A helical minibinder against an Agenet domain-containing protein

We started with a 75-residue minibinder whose three helices lay against an Agenet domain-containing protein from the Solanaceae. Every structure and binding effect you'll meet here was computed, not measured.

The target: MASINVTEMNSVQLHQSRMAMLSESIKSIAFKKQQITKEYEKGDEVEVASQELGFIGSYYAATIICSTGDDYYRIKYKTLLTDDESEPLEDVFSATELRPVPPHQHEKIPENGFRLYDMVDVFDNDGWWFGFISARVGDEYYVYFPTTADNIAYPPHVLRSHQEWSNGKWVFLPRQ

The starting binder: MTAAEQFMQRHGVDLDGFSDDDRERYEKLREQQAEAKERFQEALDNSDDFAEQFEALEEHLRQLAELYDFLLARR

This is the structural model for those sequences.
């Protein structure tokens, strides 16, 4: 029997190493959006990362309708509707508020599931919402949302690994 | 309803069944979690140092996990 808890010693070392890696990644990516211009074409599938109050930390799927000049684009949402719900909502965004749809087939989803502090997006309210894995209970994960301080349980099928779009490329954040 | 109350309702944890020692431990864990949450909010509001903000976040999430583990063990 190990009187020294090897998990506790490794836990301290793992936390310190993980903290350093995540701190550098988060400094450049998750809490400060990179400003980069990309040219989009009509019909491109994108995600809108709106800076409007109530949408910060979310990604909503949309399609490019056209350029409106000066790196602005008209988009049509895939999920959001007009106030009378008659048709998909359209809006105009700067290229800095747009990104391509993440390459889901290239995400490395952990074989044994998500772990504490993993960065995820949760599909809820017709969009993806950035958060952190805060617990696993049975078949569900708790996700902490730093913008609202909410901590909410979700089934795994509405989760995806968080990816950040920076300087014209996808950055896959380290998992342990 | 607080996060702890929602968690207890969802997972069938009943405070009325706690011993006096367990209830005292619960209140201490709740206070520690609330303090860590406050420090995280202060770091978000008052610091431009993301490493400082992330350390406060990690501590907050650690306190939540400790509270949840405690509650699950006593359902």
């Amino acid at each position: 029997m190990a009187s020294i808890n090897v998990t506790e010693m490794n836990s301290v070392q793992l936390h310190q190493s993980r903290m350093a890696m995540l701190s550098e990644s988060i400094k450049s990516i998750a809490f400060k959006k990179q400003q980069i211009t990309k040219e989009y074409e009509k019909g491109d599938e994108v995600e809108v990362a709106s800076q409007e109050l109530g949408f910060i930390g979310s990604y909503y799927a949309a399609t490019i309708i056209c350029s409106t000049g000066d790196d602005y684009y008209r988009i049509k949402y895939k999920t959001l509707l007009t106030d009378d719900e008659s048709e998909p909502l359209e809006d105009v965004f700067s290229a800095t508020e747009l990104r391509p749809v993440p390459p889901h087939q290239h995400e490395k989803i952990p074989e044994n599931g998500f772990r504490l502090y993993d960065m995820v997006d949760v599909f809820d309210n017709d969009g993806w919402w950035f958060g952190f894995i805060s617990a696993r209970v049975g078949d569900e994960y708790y996700v902490y949302f730093p913008t609202t301080a909410d901590n909410i349980a979700y089934p795994p099928h509405v989760l995806r690994s968080h990816q950040e779009w920076s300087n014209g490329k996808w950055v896959f954040l380290p998992r342990q | 309803m607080t996060a702890a109350e929602q968690f207890m309702q969802r997972h069938g944890v009943d405070l009325d069944g706690f011993s006096d020692d367990d209830r005292e431990r619960y209140e201490k864990l709740r206070e520690q979690q609330a303090e860590a949450k406050e420090r995280f909010q202060e770091a978000l509001d008052n610091s431009d140092d993301f490493a400082e903000q992330f350390e406060a976040l990690e501590e907050h999430l650690r306190q939540l996990a400790e509270l949840y583990d405690f509650l699950l063990a006593r359902r």

From the binder's first helix, F7 and H11 rested on the target's strand residues V137 and Y142, with R10 alongside. The second helix brought F40 to the target's Y144 and P146. The third ran from F54, on the target helix bearing M19, across the strands to L72.

We'll compare each mutant with the reference, meaning the best design up to that point.

The first mutant combined F7L and A51W. The binder's F7 lay on target V137 and Y142, while A51 only grazed target M19. With both mutations, the binder was expected to bind far less tightly. It could not be placed reliably on the target. Losing the aromatic ring or adding a bulky tryptophan might each have been responsible.

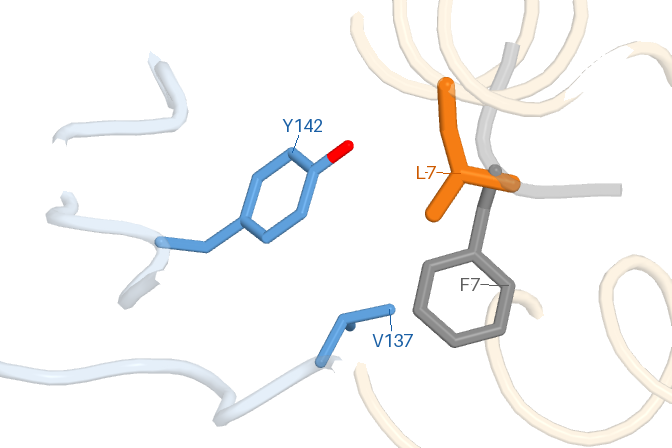
F7L beside target V137 and Y142, with the old side chain gray, the new one orange and target residues blue. Each close-up shows one of several predicted models, with close polar atoms joined by dashes; only those that persist from model to model count as bonds in the text.

Next came L72W, where a third-helix leucine touched target V137. My read on this one: probably a loss in affinity. The tryptophan kept that contact and also reached target G138, so the contacts alone don't explain the loss.

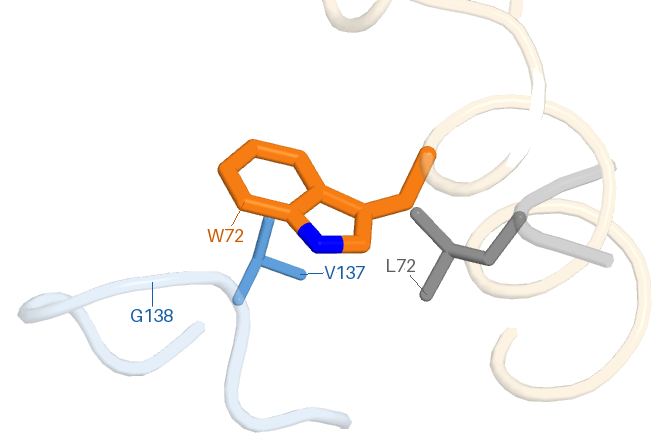
L72W with target V137 and G138.

E58Q removed the charge from a third-helix glutamate that hydrogen-bonded to target H15 and leaned on Y117. Predicted affinity roughly matched the reference. Glutamine kept the packing and backbone hydrogen bond with Y117 but dropped H15, while binder F54 picked up target F132 and Q176. Those changes may have cancelled out, and the starting design remained the reference.

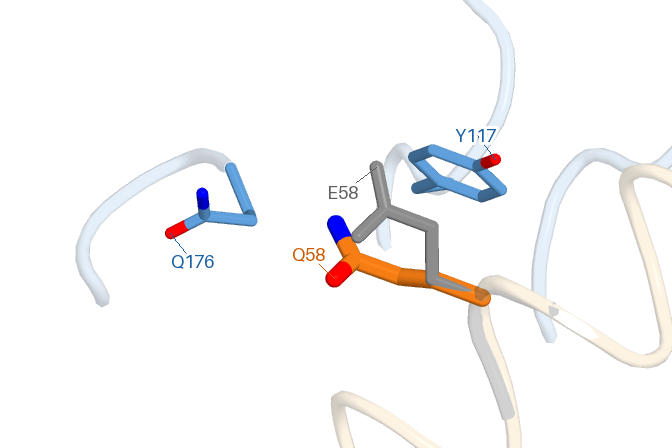
E58Q near target Y117 and Q176, with the old binder laid onto the new pose.

Q6Y changed a first-helix glutamine that had no lasting contact with the target. This mutant was expected to bind more tightly. The tyrosine settled against target Y142 and I152 and hydrogen-bonded to the backbone of A153. A ring with a polar tip probably suited a site offering both hydrophobic surface and exposed backbone. Q6Y was carried forward.

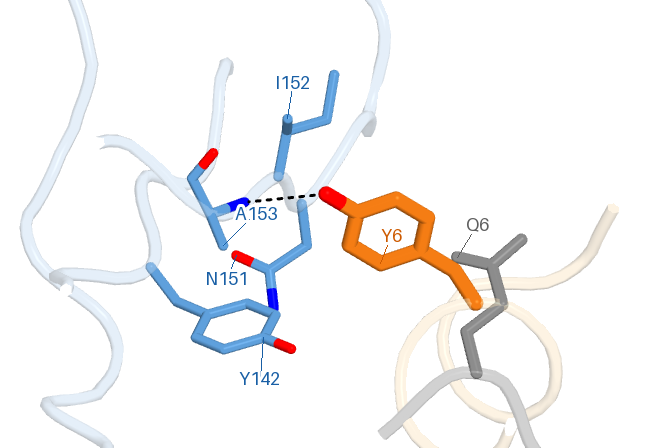
Q6Y among target Y142, N151, I152 and A153.

F54Y added a hydroxyl to the third-helix phenylalanine, which now sat against target M19, L22 and F132. My read of the prediction: probably no real difference. Tyrosine kept only M19, but binder Q53 met target I26, perhaps making up the shortfall. The mutation was not kept.

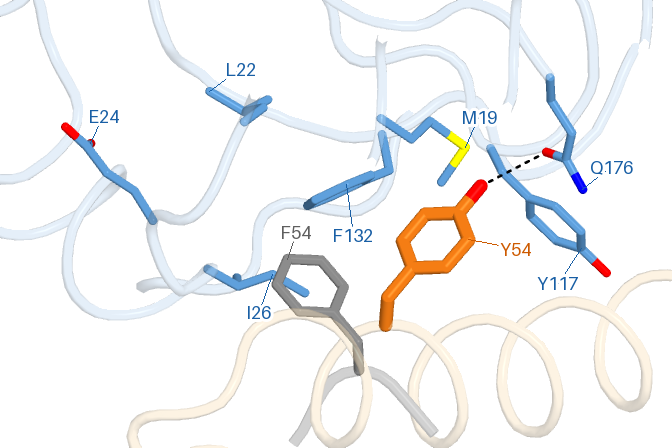
F54Y with nearby target residues including M19, L22, I26 and F132.

Back on the first helix, R10L replaced an arginine that formed a salt bridge with target E140 and rested on A153. Computed affinity fell far below the reference, and no dependable bound arrangement emerged. Leucine cannot pair with a carboxylate, so the missing salt bridge was the likely cause.

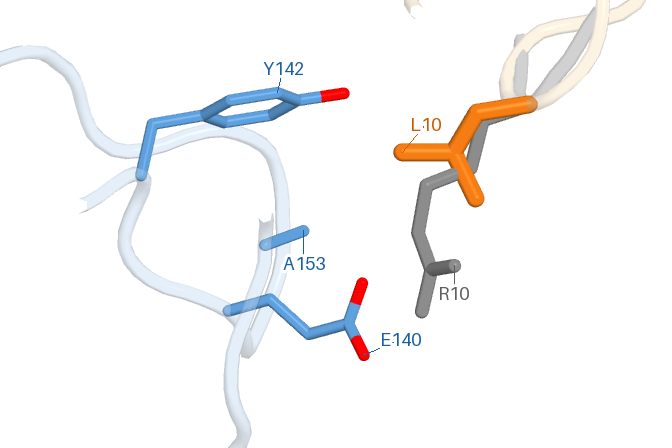
R10L laid onto the earlier design's pose, beside target E140, Y142 and A153.

F54I put a smaller, branched side chain in place of that ring on target M19, L22 and F132. With isoleucine, the binder was expected to bind more tightly. I54 touched target S23, and the pose shifted. Binder K37 gained a salt bridge to target D150 and contact with A149, binder H11 gained packing on target Y142, and binder E58 stopped packing against target Y117. Perhaps either aromatic ring at position 54 had hindered this seating. F54I joined Q6Y in the reference.

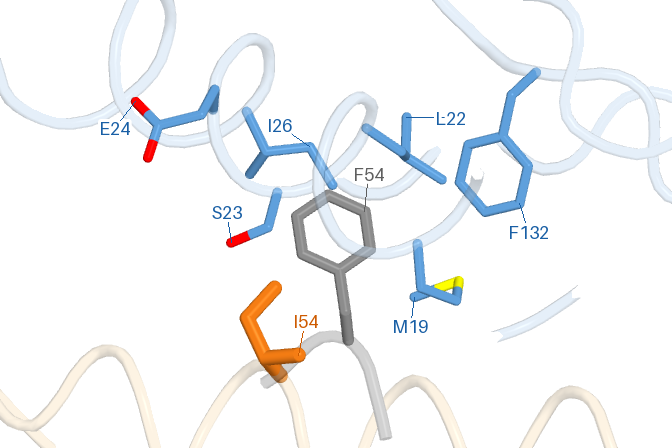
F54I with target residues including M19, L22, S23 and F132.

Now take F40Y and L57M together. On the second helix, F40 touched target Y144, P146 and A149; on the third, L57 touched target F132 and Y144. I read the prediction as a probable gain in affinity. Both new residues kept those partners. Y40 added a hydrogen bond to the backbone of P146, and the longer, flexible M57 reached target M19 and I26. Either could have supplied the benefit, and both were carried forward.

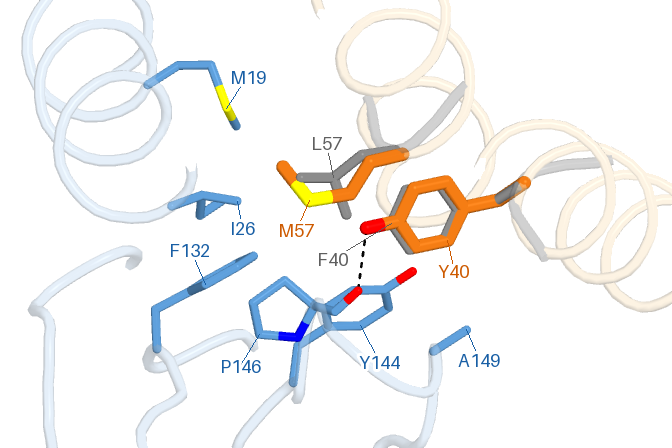
F40Y and L57M with target M19, I26, F132, Y144, P146 and A149.

H60W enlarged a third-helix histidine that hydrogen-bonded to target Y144 and nestled against it and A149. Modelled affinity dropped sharply relative to the reference. The binder's position became uncertain, so I can only infer that tryptophan was too large for the space or could not reproduce the hydrogen bond.

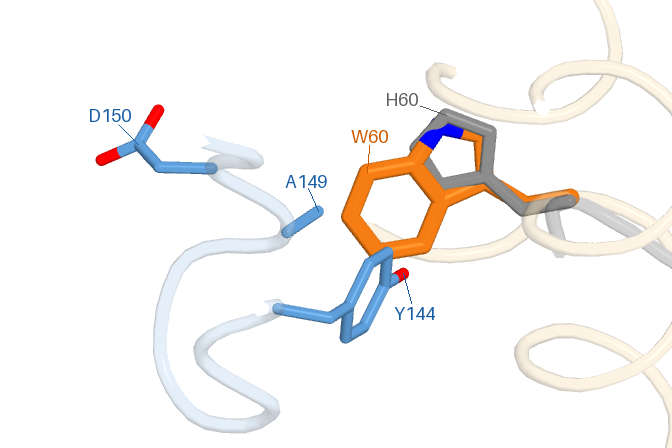
H60W laid onto the earlier design's pose, with target Y144, A149 and D150.

Q41L changed a second-helix glutamine that hydrogen-bonded to the backbone of target T148. The binder was expected to bind about as tightly as before. Leucine exchanged that bond for contact with target A149, apparently an even trade at this loop. The reference kept Q41.

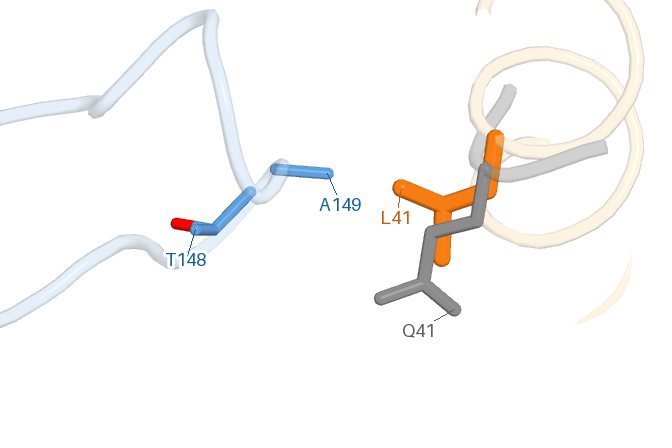
Q41L beside target T148 and A149.

One turn along, L44A trimmed a leucine that just brushed target P146 and T147. My read here: probably no real change in affinity. Alanine made no persistent contact, while binder I54 gained target M19 and binder F7 lost target V137. The leucine seemingly contributed little, though it stayed in the reference.

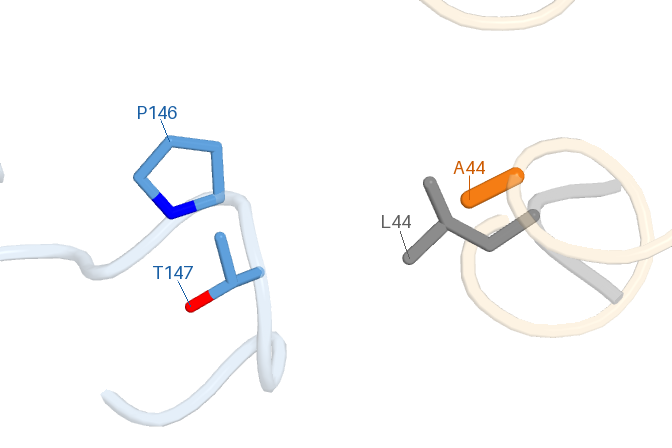
L44A beside target P146 and T147.

L61D put aspartate where a third-helix leucine lay across target F132 and Y144. Predicted affinity decreased greatly against the reference, with no trustworthy model of the complex. Burying a charge against aromatic rings means stripping away its water with little in return, which probably explained the result.

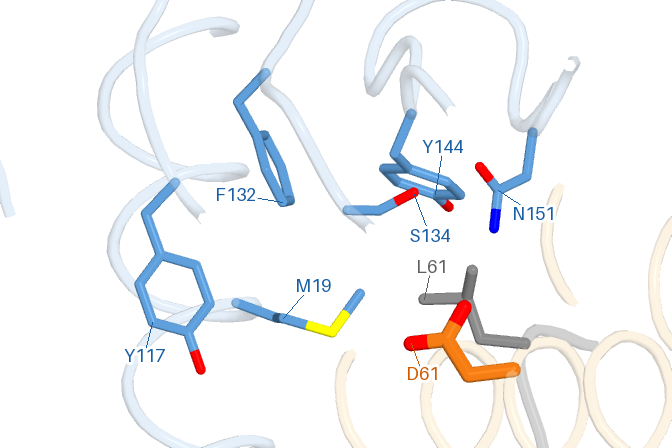
L61D among target residues including Y117, F132, S134 and Y144.

H11I replaced the first-helix histidine that touched target V137 and Y142 and hydrogen-bonded to the latter. This binder was expected to bind much less tightly. Isoleucine merely skimmed V137. Binder Y6 also lost its packing on target Y142 and I152 and its bond to the A153 backbone, instead bonding to E140 and resting on A153. The histidine may therefore have helped seat this whole stretch of helix.

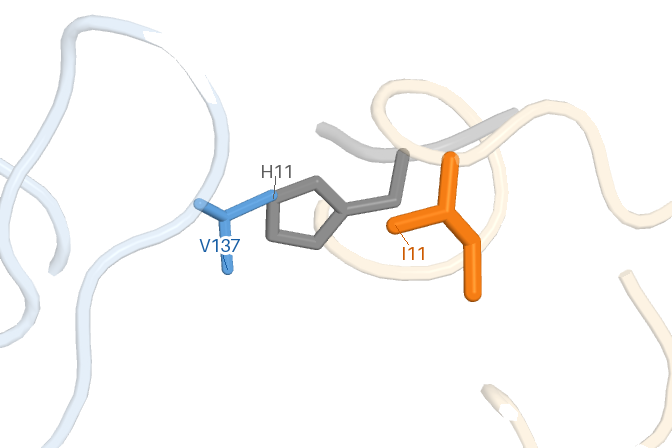
H11I near target V137, with the old binder laid onto the new pose.

H11V and E58Y came as a pair, changing that same histidine and a glutamate that by now touched target M19. My read of the model: probably a loss in affinity. Valine held V137 but not Y142, and binder Y6 again lost its hold on Y142, I152 and the A153 backbone. Meanwhile, Y58 spread over target H15, R18, M19 and L22, binder I54 gained M19 and I26, and binder E55 gained M19. The added packing plausibly failed to offset the disturbed first helix, but neither mutation was tested alone.

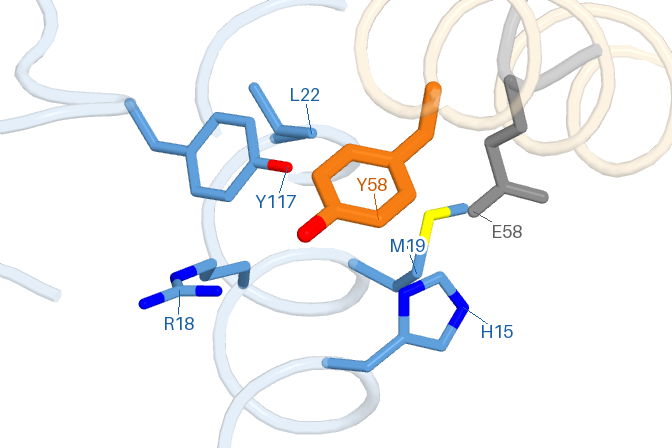
E58Y with target H15, R18, M19, L22 and Y117.

R10V with L61K altered both the arginine paired with target E140 and the leucine on target F132 and Y144. Computed affinity was far lower than for the reference, and the binding geometry was left unresolved. A lost salt bridge and a charge on the aromatic patch would both fit what we saw earlier, though we can't separate their effects.

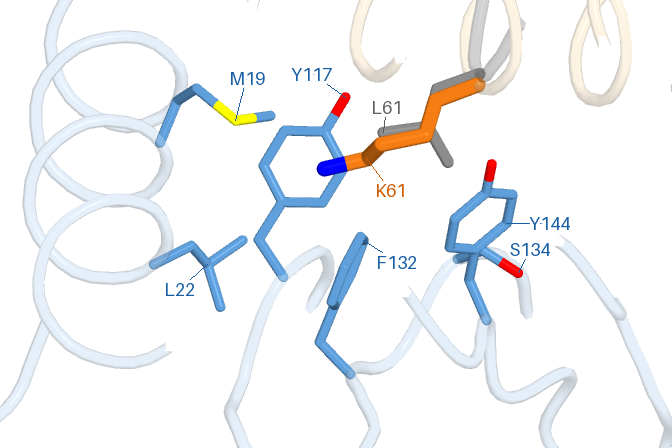
L61K laid onto the earlier design's pose, with target residues including Y117, F132 and Y144.

So the best design overall carried Q6Y, F40Y, F54I and L57M. It had a confidently modelled interface and was predicted to bind far more tightly than the start.

Its sequence: MTAAEYFMQRHGVDLDGFSDDDRERYEKLREQQAEAKERYQEALDNSDDFAEQIEAMEEHLRQLAELYDFLLARR

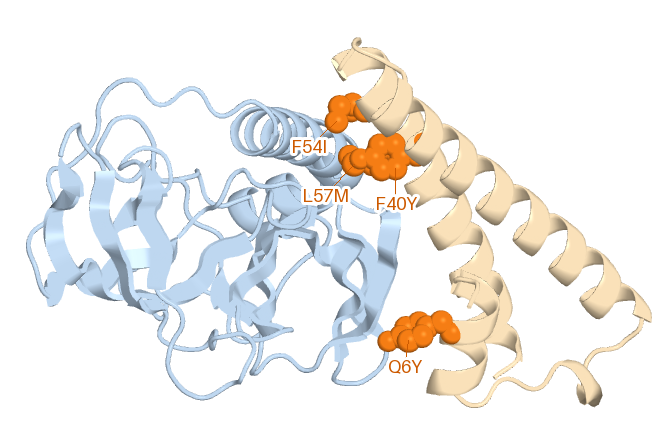
The whole final complex, with the target pale blue, the binder pale orange and side chains that differ from the start as orange spheres.

What, then, did this target want? On the binder's first helix, the predictions favored side chains that combined packing with a polar bond: tyrosine at 6 reaching the target's A153 backbone, arginine at 10 opposite target E140, and histidine at 11 on target Y142. Around the target's F132 and Y144, they favored histidine at binder position 60 and a hydrophobic leucine at 61. They preferred isoleucine to an aromatic ring at 54 and, as a pair, tyrosine at 40 with methionine at 57. Binder positions 41, 44 and 58 each tolerated a substitution.

The predictions argued against aliphatic replacements at 10 or 11, charge at 61, tryptophan at 60 or 72, and F7L combined with A51W. Touching more of the target was not enough by itself. The favored designs added contacts while keeping the salt bridge, the histidines and the hydrophobic center in place.